Side-chain requirements for a minibinder to a head decoration protein

The site on the head decoration protein from Phycisphaerae bacterium poses a mixed chemical problem. Its strands carry hydrophobic side chains interspersed with lysines, while its loops, rich in small residues, expose backbone groups. A binder has to cover the nonpolar surface without leaving those polar groups short of hydrogen bonds. All structures and binding effects described here are computed rather than measured.

Target sequence: MTKRWIGAADVDITARGEQVVAHRSAATAVTDKVNVTSDGQTALAANADRICAVLVNDSDTDVYIKLGDTPAVGTGIKLNAYGGSFAITAANLYTGIVTAICASAEAKALLVTEF

Starting minibinder, 94 residues: HHHHRRYIVVQVPSKEDEDFYDVIINEFLFEEDDDDEELTLLDVNRFSVSKKDFDAFMNLLKNNAKRQGFPFFFYFSDDDDFEFPLPYLDFEDD

Here is the predicted structure of the unmutated complex.
Amino acid sequence: MTKRWIGAADVDITARGEQVVAHRSAATAVTDKVNVTSDGQTALAANADRICAVLVNDSDTDVYIKLGDTPAVGTGIKLNAYGGSFAITAANLYTGIVTAICASAEAKALLVTEF
Amino acid sequence: HHHHRRYIVVQVPSKEDEDFYDVIINEFLFEEDDDDEELTLLDVNRFSVSKKDFDAFMNLLKNNAKRQGFPFFFYFSDDDDFEFPLPYLDFEDD
């Protein structure tokens, strides 16, 4: 078994309890349904204020997500048919465009939530 | 002193898939107060990333952790024996 470690950094609190980093909560969430086809669609527009997003494949075919503007079937992040999902959180925060594509010319439902 | 730190452990379980890795992102909160230590699992996020895009995705995670000041640990294993690394006091105090 091989273990691999990639560097580390600290966030600290001053002796007076002054917070160095605070987590934000969103005031509202925006939800939508995106109709994904083999042409490729924008799932989430770029949003510099994004703190979280969830994408759920509510369809009968695999959907492929790209963190970027040129999706392709069989690449990126695979959302399996019937509820495959991906979340953007603090750990993998990405505020740029999110695109989606599938192998079907018929529209397939991708449920998206952003906050 | 009193330290809070969030840290990210990424697991890539051993899988027989031609084109995709399964990826599990674990987010922990580590709290240390004098000699007391507490580790809390905040979130688990599992998804599949194409092998072609894996390096780019891991760079995204690493750069995001660096930008936000999160300790980032990556674990890549060919077997089921995964043990979470414990944060240790090898960071410098003020």

The binder's third strand pairs with the target backbone, S48 with target K78 and S50 with target G76. Its first helix lies against target L67 and the loop from A90 to Y94. Each trial applies mutations to the incumbent, the best design so far, and is compared with it. Mutated positions always belong to the binder.

Trial 1 changes F to V at position 20 and E to Q at position 27, both in the second strand. F20 rests against target Y64, G74 and K78, while E27 grazes target A91. Predicted affinity is far lower. No reliable binding pose emerges, so new contacts cannot be assigned, but valine may be too short to cover the surface under the ring.

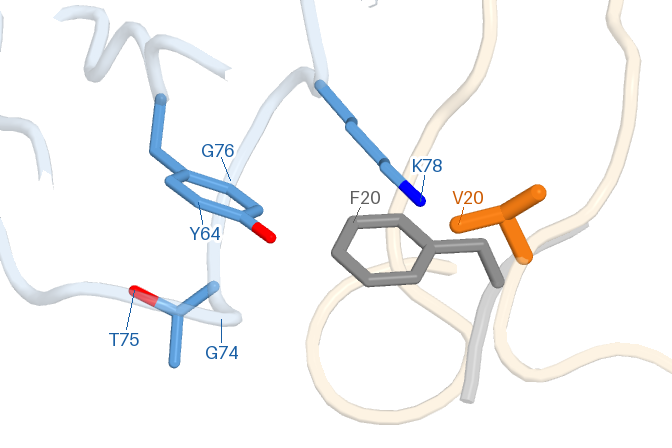
F to V at position 20 beside target Y64, G74 and K78, with the old side chain gray, the new one orange and target residues blue. The close-ups each come from a single predicted structure, whose polar contacts are dashed; only those that persist from model to model count as bonds in the text.

Trial 2 combines H to S at position 4, F to I at position 20 and E to R at position 27. H4 lightly touches target V11, and F20 and E27 sit as before. The modelled interface deteriorates sharply, again without a dependable pose. Isoleucine is hydrophobic, so a flat ring may be what matters at position 20, although the other mutations could contribute.

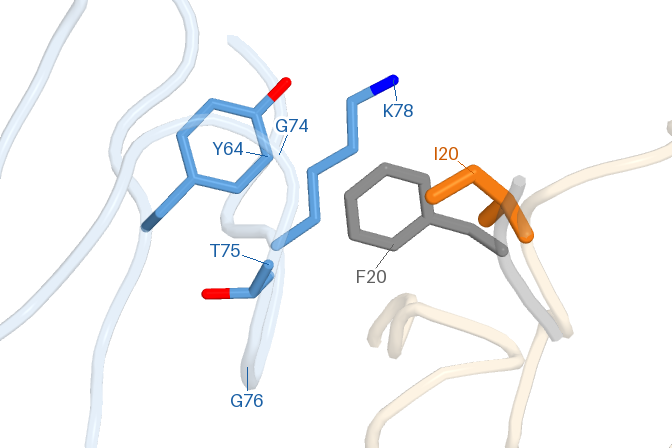
F to I at position 20, with target Y64, G74 and K78.

Trial 3 changes L to M at position 60, a helix site against target Y94, and P to K at position 71, at the fringe of target A8. The pair is predicted to improve binding, and both mutations enter the incumbent. In a shifted pose, M60 keeps Y94 and also reaches target L67 and N92, whereas K71 has no steady partner. Flexible methionine plausibly fills this space better than branched leucine, though removing a proline from the fourth strand may also help.

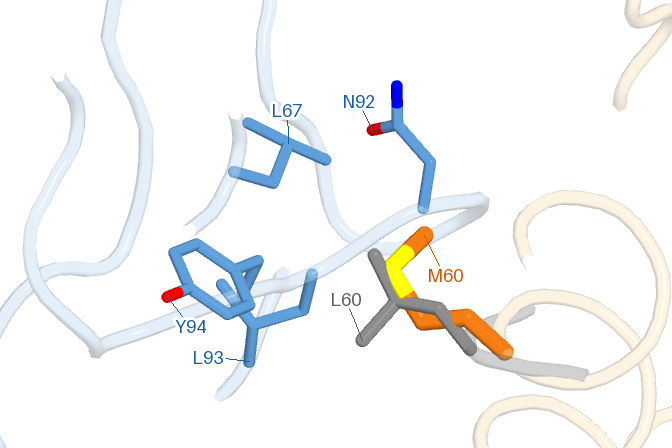
L to M at position 60 among target L67, N92 and Y94.

Trial 4 introduces H to R at position 4, V to I at position 49 and K to E at position 52. H4 now lacks a steady contact, V49 skims target G76 and I77, and K52 skims target T75. Predicted affinity is essentially unchanged, and the incumbent stays. I49 settles against I77, and binder D53 gains a salt bridge to target K66 and packing against G76. Binder I25 leaves target N92, which may offset these gains.

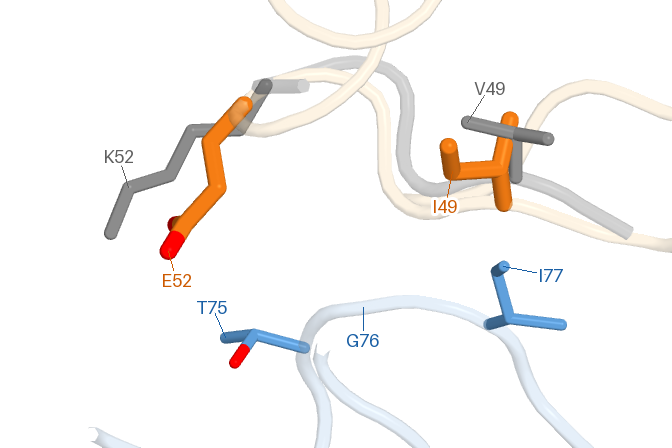
V to I at position 49 and K to E at position 52, near target T75, G76 and I77.

Trial 5 changes D to E at position 17, N to D at position 64 and D to V at position 94. D17 brushes target K78, and D94 has no regular partner. N64, in the helix, hydrogen bonds to the backbone of target A90 and A91 and leans on L93. The set is predicted to destabilize the complex strongly. D64 loses those bonds, probably because a carboxylate cannot donate hydrogen to backbone carbonyls. Gains elsewhere, including a salt bridge from E17 to target K78, do not compensate.

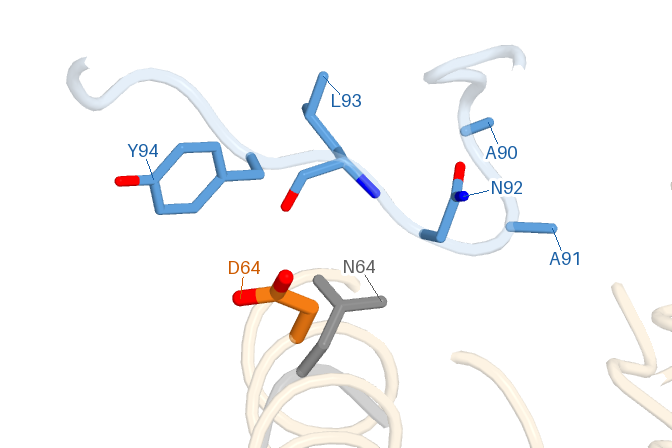
N to D at position 64 beside the target loop from A90 to Y94.

Trial 6 pairs F to P at position 20 with I to V at position 25, replacing the ring against target Y64, G74 and K78 and a side chain against target N92. The modelled interface deteriorates severely, and the binder cannot be placed with confidence. Proline removes both the aromatic surface and a backbone NH, so it may also disturb the second strand.

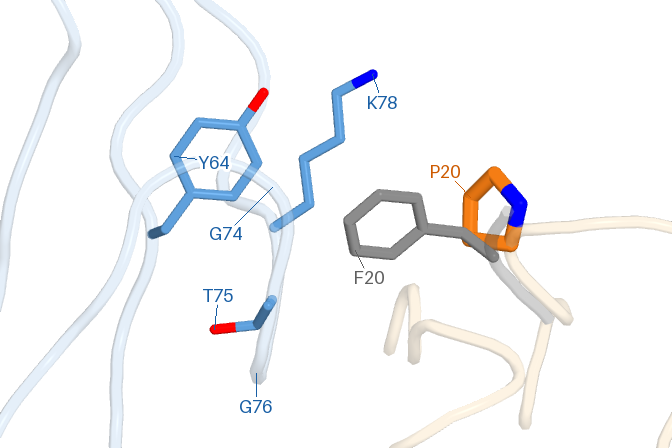
F to P at position 20 near target Y64, G74 and K78, with the variant overlaid on the earlier design's pose.

Trial 7 makes R to N at position 5, F to Y at position 20 and N to K at position 45. R5 has no lasting contact, F20 occupies its usual patch, and N45 bonds to the backbone of target A87. Predicted binding stays about level, so the incumbent is retained. Y20 contacts target G74 and K78 and hydrogen bonds to the G74 backbone, suggesting that another ring can serve here. K45 lies along target A87, T89 and N92 and bonds to T89, but binder I25 and M60 lose packing.

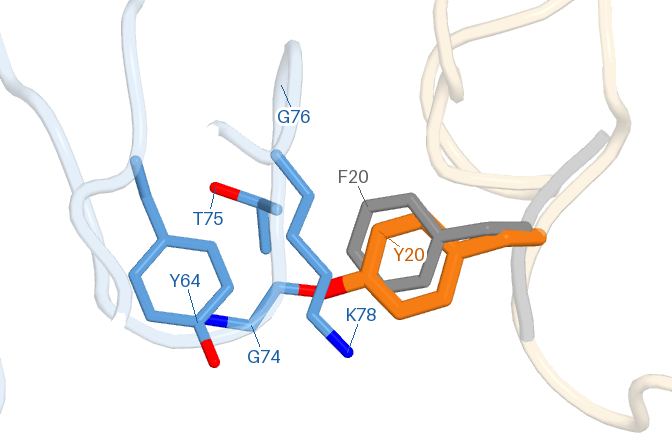
F to Y at position 20, with target Y64, G74 and K78.

Trial 8 changes E to R at position 27, F to V at position 47 and L to M at position 61. E27 skirts target T89 to A91, F47 in the third strand covers target I77 and F86, and L61 meets target N92. Predicted affinity is much lower. V47 and M61 keep the same partners and R27 has none, while binder F57 leaves target L67 and binder I25 leaves N92. A smaller residue at position 47 may underfill the hydrophobic patch and unsettle its neighbours.

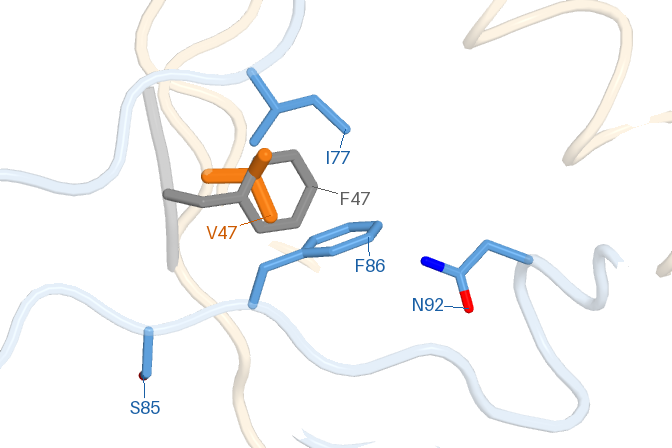
F to V at position 47 beside target I77 and F86.

Trial 9 combines H to R at position 4, Q to I at position 68 and F to Y at position 70. H4 is unengaged, Q68 bonds to the backbone of target A90, and F70 rests on that alanine. These mutations are predicted to impair binding. Only glancing contacts remain: R4 with target V11, I68 with target T14 and A90, and Y70 with target D12 and A90. Isoleucine cannot replace the amide's hydrogen bond, and a looser hold on A90 is the likely cost.

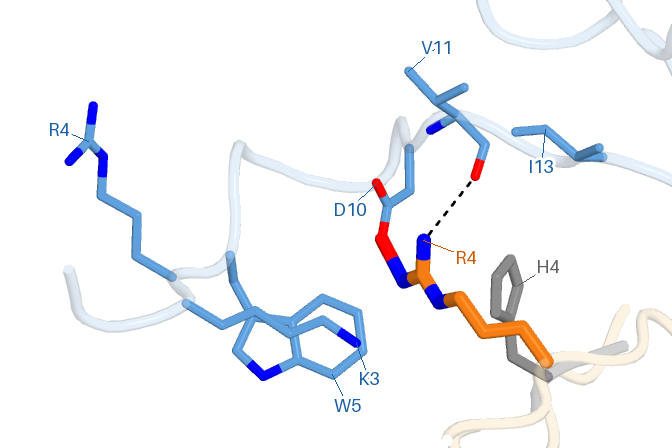
H to R at position 4, with target residues including W5, D10 and V11.

Trial 10 changes F to Y at position 47, L to R at position 61 and Q to G at position 68. The original residues engage target I77 and F86, N92, and the A90 backbone, respectively. Predicted affinity is far lower, with no trustworthy pose. Burying a hydroxyl and a charge could be costly, and glycine both removes a hydrogen-bonding side chain and tends to weaken helices.

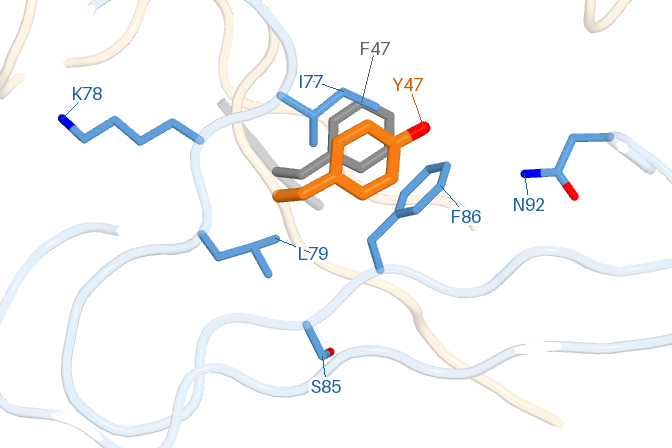
F to Y at position 47 near target I77, L79 and F86.

Trial 11 introduces F to M at position 47, D to M at position 53 and N to R at position 64. F47 covers target I77 and F86, D53 bonds to the target backbone at G76, and N64 does so at A90 and A91. The combination is predicted to impair binding severely. No pose is well defined, and with several anchors replaced together, the loss cannot be assigned to one.

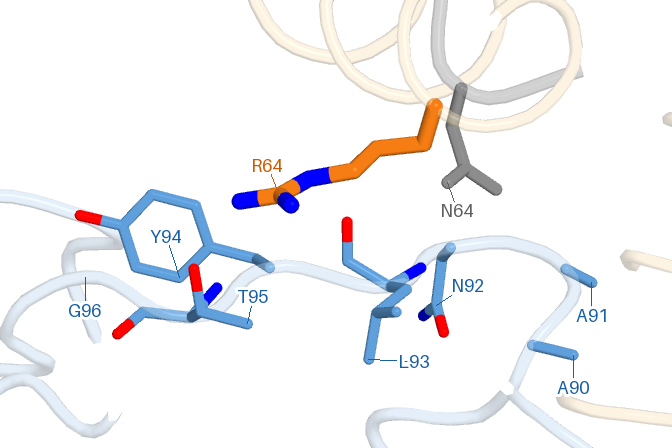
N to R at position 64 near target A90 to G96, with the variant superimposed on the earlier design's pose.

Trial 12 changes N to A at position 45 and V to A at position 49. N45 bonds to the backbone of target A87, and V49 lightly meets target G76 and I77. The modelled interface deteriorates greatly, leaving the pose uncertain. Alanine offers little surface and favors helices, so it may weaken the strand that pairs with the target.

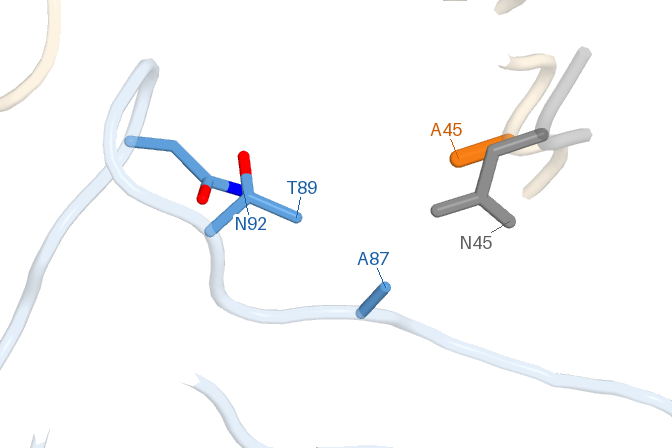
N to A at position 45, with target A87, T89 and N92.

Trial 13 makes H to R at position 4, which has no steady partner, and V to I at position 49, at the edge of target G76 and I77. Predicted affinity holds about constant, and neither mutation is kept. R4 stays unengaged, while I49 gains packing against I77 as binder I25 loses target N92, apparently an even exchange.

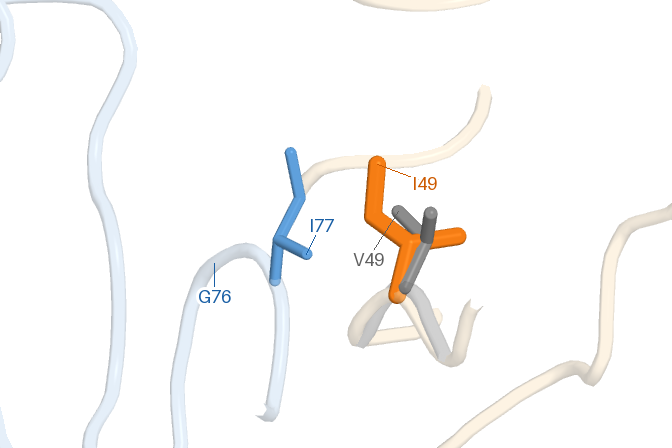
V to I at position 49 beside target G76 and I77.

Trial 14 pairs H to F at position 4 with N to T at position 64. Of the old residues, only N64 holds the target, at A90, A91 and L93. The pair is predicted to destabilize the complex greatly. Binder F4 grazes target Q19, and T64 lies against target N92 and L93 without the backbone bonds. Threonine is probably too short to stand in for the amide.

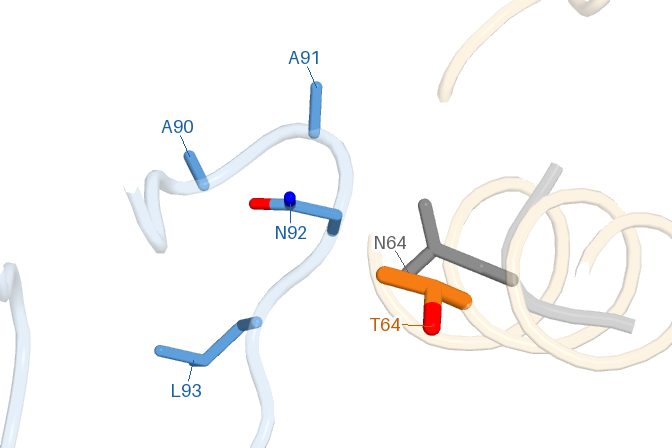
N to T at position 64, with target A90 to L93.

Trial 15 changes H to R at position 4, F to Y at position 30 and V to I at position 49. H4 and F30 make no persistent target contact, and V49 skims target G76 and I77. The modelled interface is comparable, and the incumbent stands. The exchange of contacts in trial 13 recurs, and Y30 finds no partner, which may explain why its hydroxyl matters little.

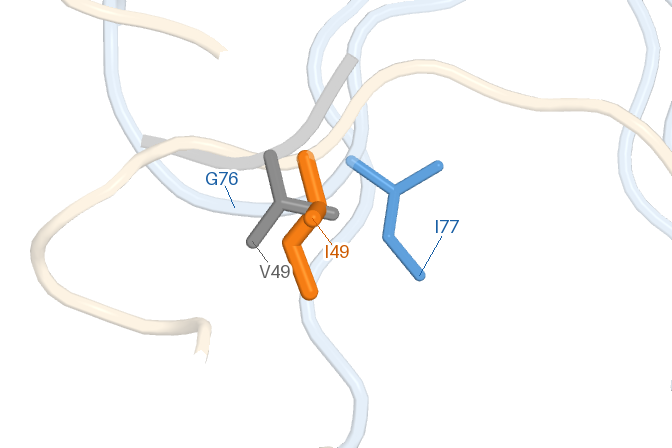
V to I at position 49, shown with target G76 and I77.

Trial 16 changes P to I at position 13, V to I at position 49 and K to E at position 52. P13, in the first strand, has no steady target contact, V49 brushes target G76 and I77, and K52 brushes target T75. Predicted affinity is higher, and all three mutations join the incumbent. I49 presses on I77, and binder D53 forms a salt bridge with target K66, but trial 4 shows the same gains, so contacts do not explain the difference. I13 remains unengaged and may instead make a more regular strand than proline.

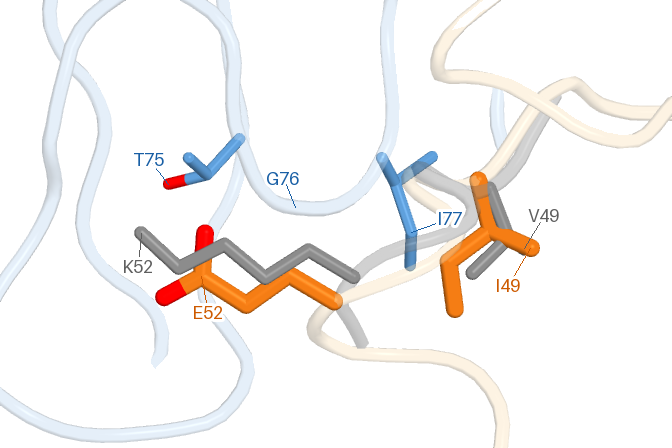
V to I at position 49 and K to E at position 52, with target T75, G76 and I77.

Trial 17 makes I to R at position 8, which rests on target A91, and F to Y at position 57, which rests on target L67. The modelled interface deteriorates sharply. Both contacts persist and R8 adds a bond to the A91 backbone, but binder N64 loses its bond to target A90. Polar groups at these nonpolar sites may push the helix out of position.

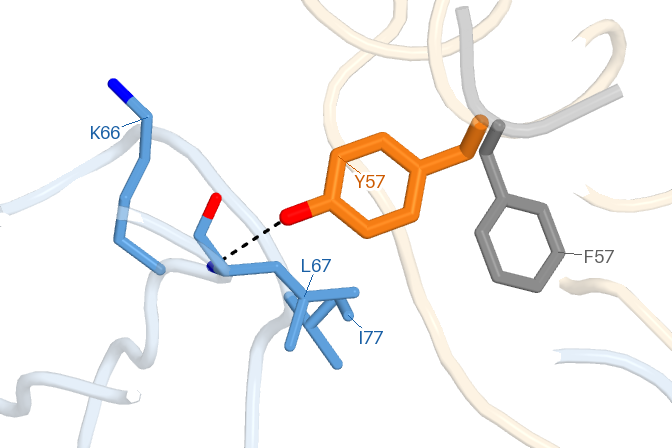
F to Y at position 57 near target K66, L67 and I77, with the old binder overlaid on the new pose.

Trial 18 combines E to G at position 27, F to Y at position 57 and N to H at position 64. E27 grazes target A91, F57 meets target L67, and N64 bonds to target A90 and A91. Predicted affinity is much lower. Y57 adds a bond to target N92, but H64 keeps only the A90 bond, binder Q68 loses its own bond to A90, and binder M60 leaves N92. The bulkier imidazole may fit the loop poorly, though tyrosine or the strand glycine could share responsibility.

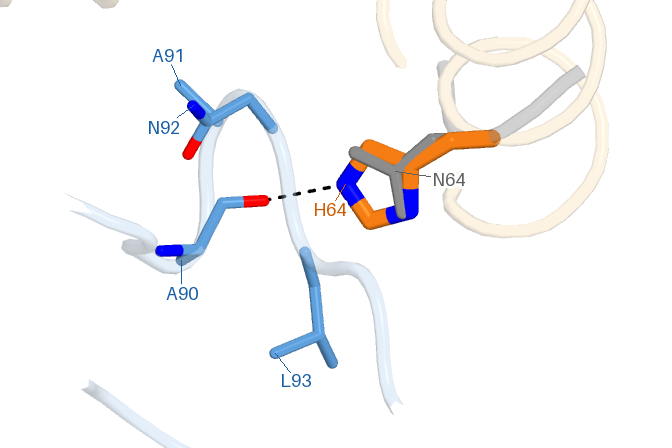
N to H at position 64 beside target A90 to L93.

Trial 19 changes F to W at position 20, against target Y64, G74 and K78, and R to L at position 46, in marginal contact with target S85. Predicted binding is about the same, and the incumbent remains. W20 keeps those partners and extends to target T75 and G76, while L46 stays peripheral. Phenylalanine seems already to provide the useful aromatic coverage.

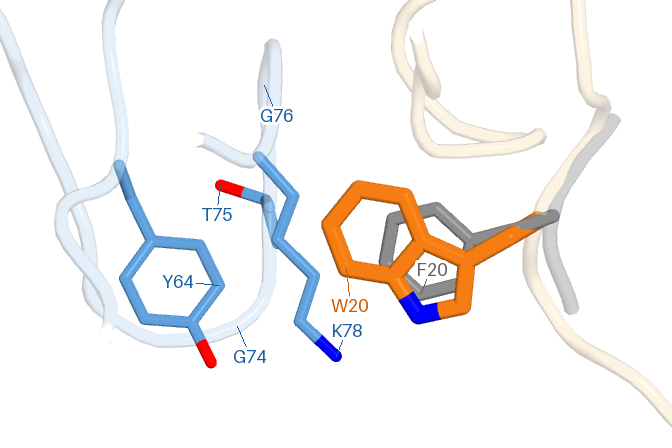
F to W at position 20 near target Y64, G74 to G76 and K78, with the old binder superimposed on the new pose.

The best design overall comes from trial 16, with predicted affinity far higher than at the start. It carries I13, I49, E52, M60 and K71, and its interface is modelled with confidence.

Final sequence: HHHHRRYIVVQVISKEDEDFYDVIINEFLFEEDDDDEELTLLDVNRFSISKEDFDAFMNMLKNNAKRQGFKFFFYFSDDDDFEFPLPYLDFEDD

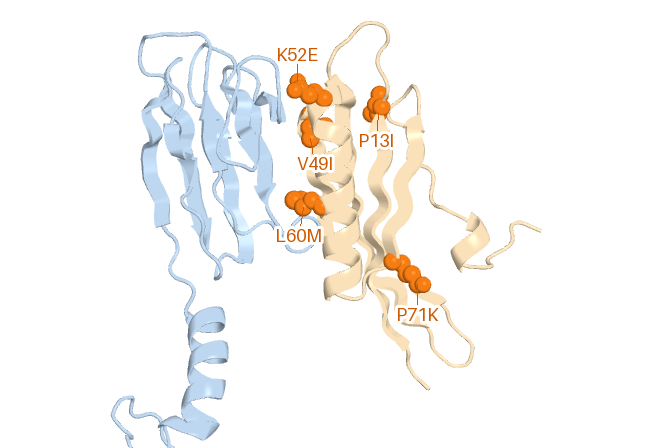
The final complex, with the target pale blue, the binder pale orange and side chains that differ from the start as orange spheres.

The predictions favor a binder strand that pairs with target K78 and G76 through positions 48 and 50, flanked by hydrophobic side chains: phenylalanine at 47 over target I77 and F86, and isoleucine or valine at 49. Position 20 suits an aromatic ring against target G74 and K78. Along the helix, the preferred residues are aspartate at 53 for target K66 and G76, phenylalanine at 57 for target L67, methionine at 60 for target L67, N92 and Y94, and leucine at 61 for target N92. Amides at 64 and 68 satisfy the backbone of the target's A90 and A91 loop, which nonpolar binder I8 and F70 cover.

The predictions disfavor aliphatic residues or proline at 20, replacement of F47 or N64, alanines together at 45 and 49, and added polarity at 8 and 57. Because these mutations come in combinations, each preference is an inference, best supported where it recurs, at positions 20, 47 and 64.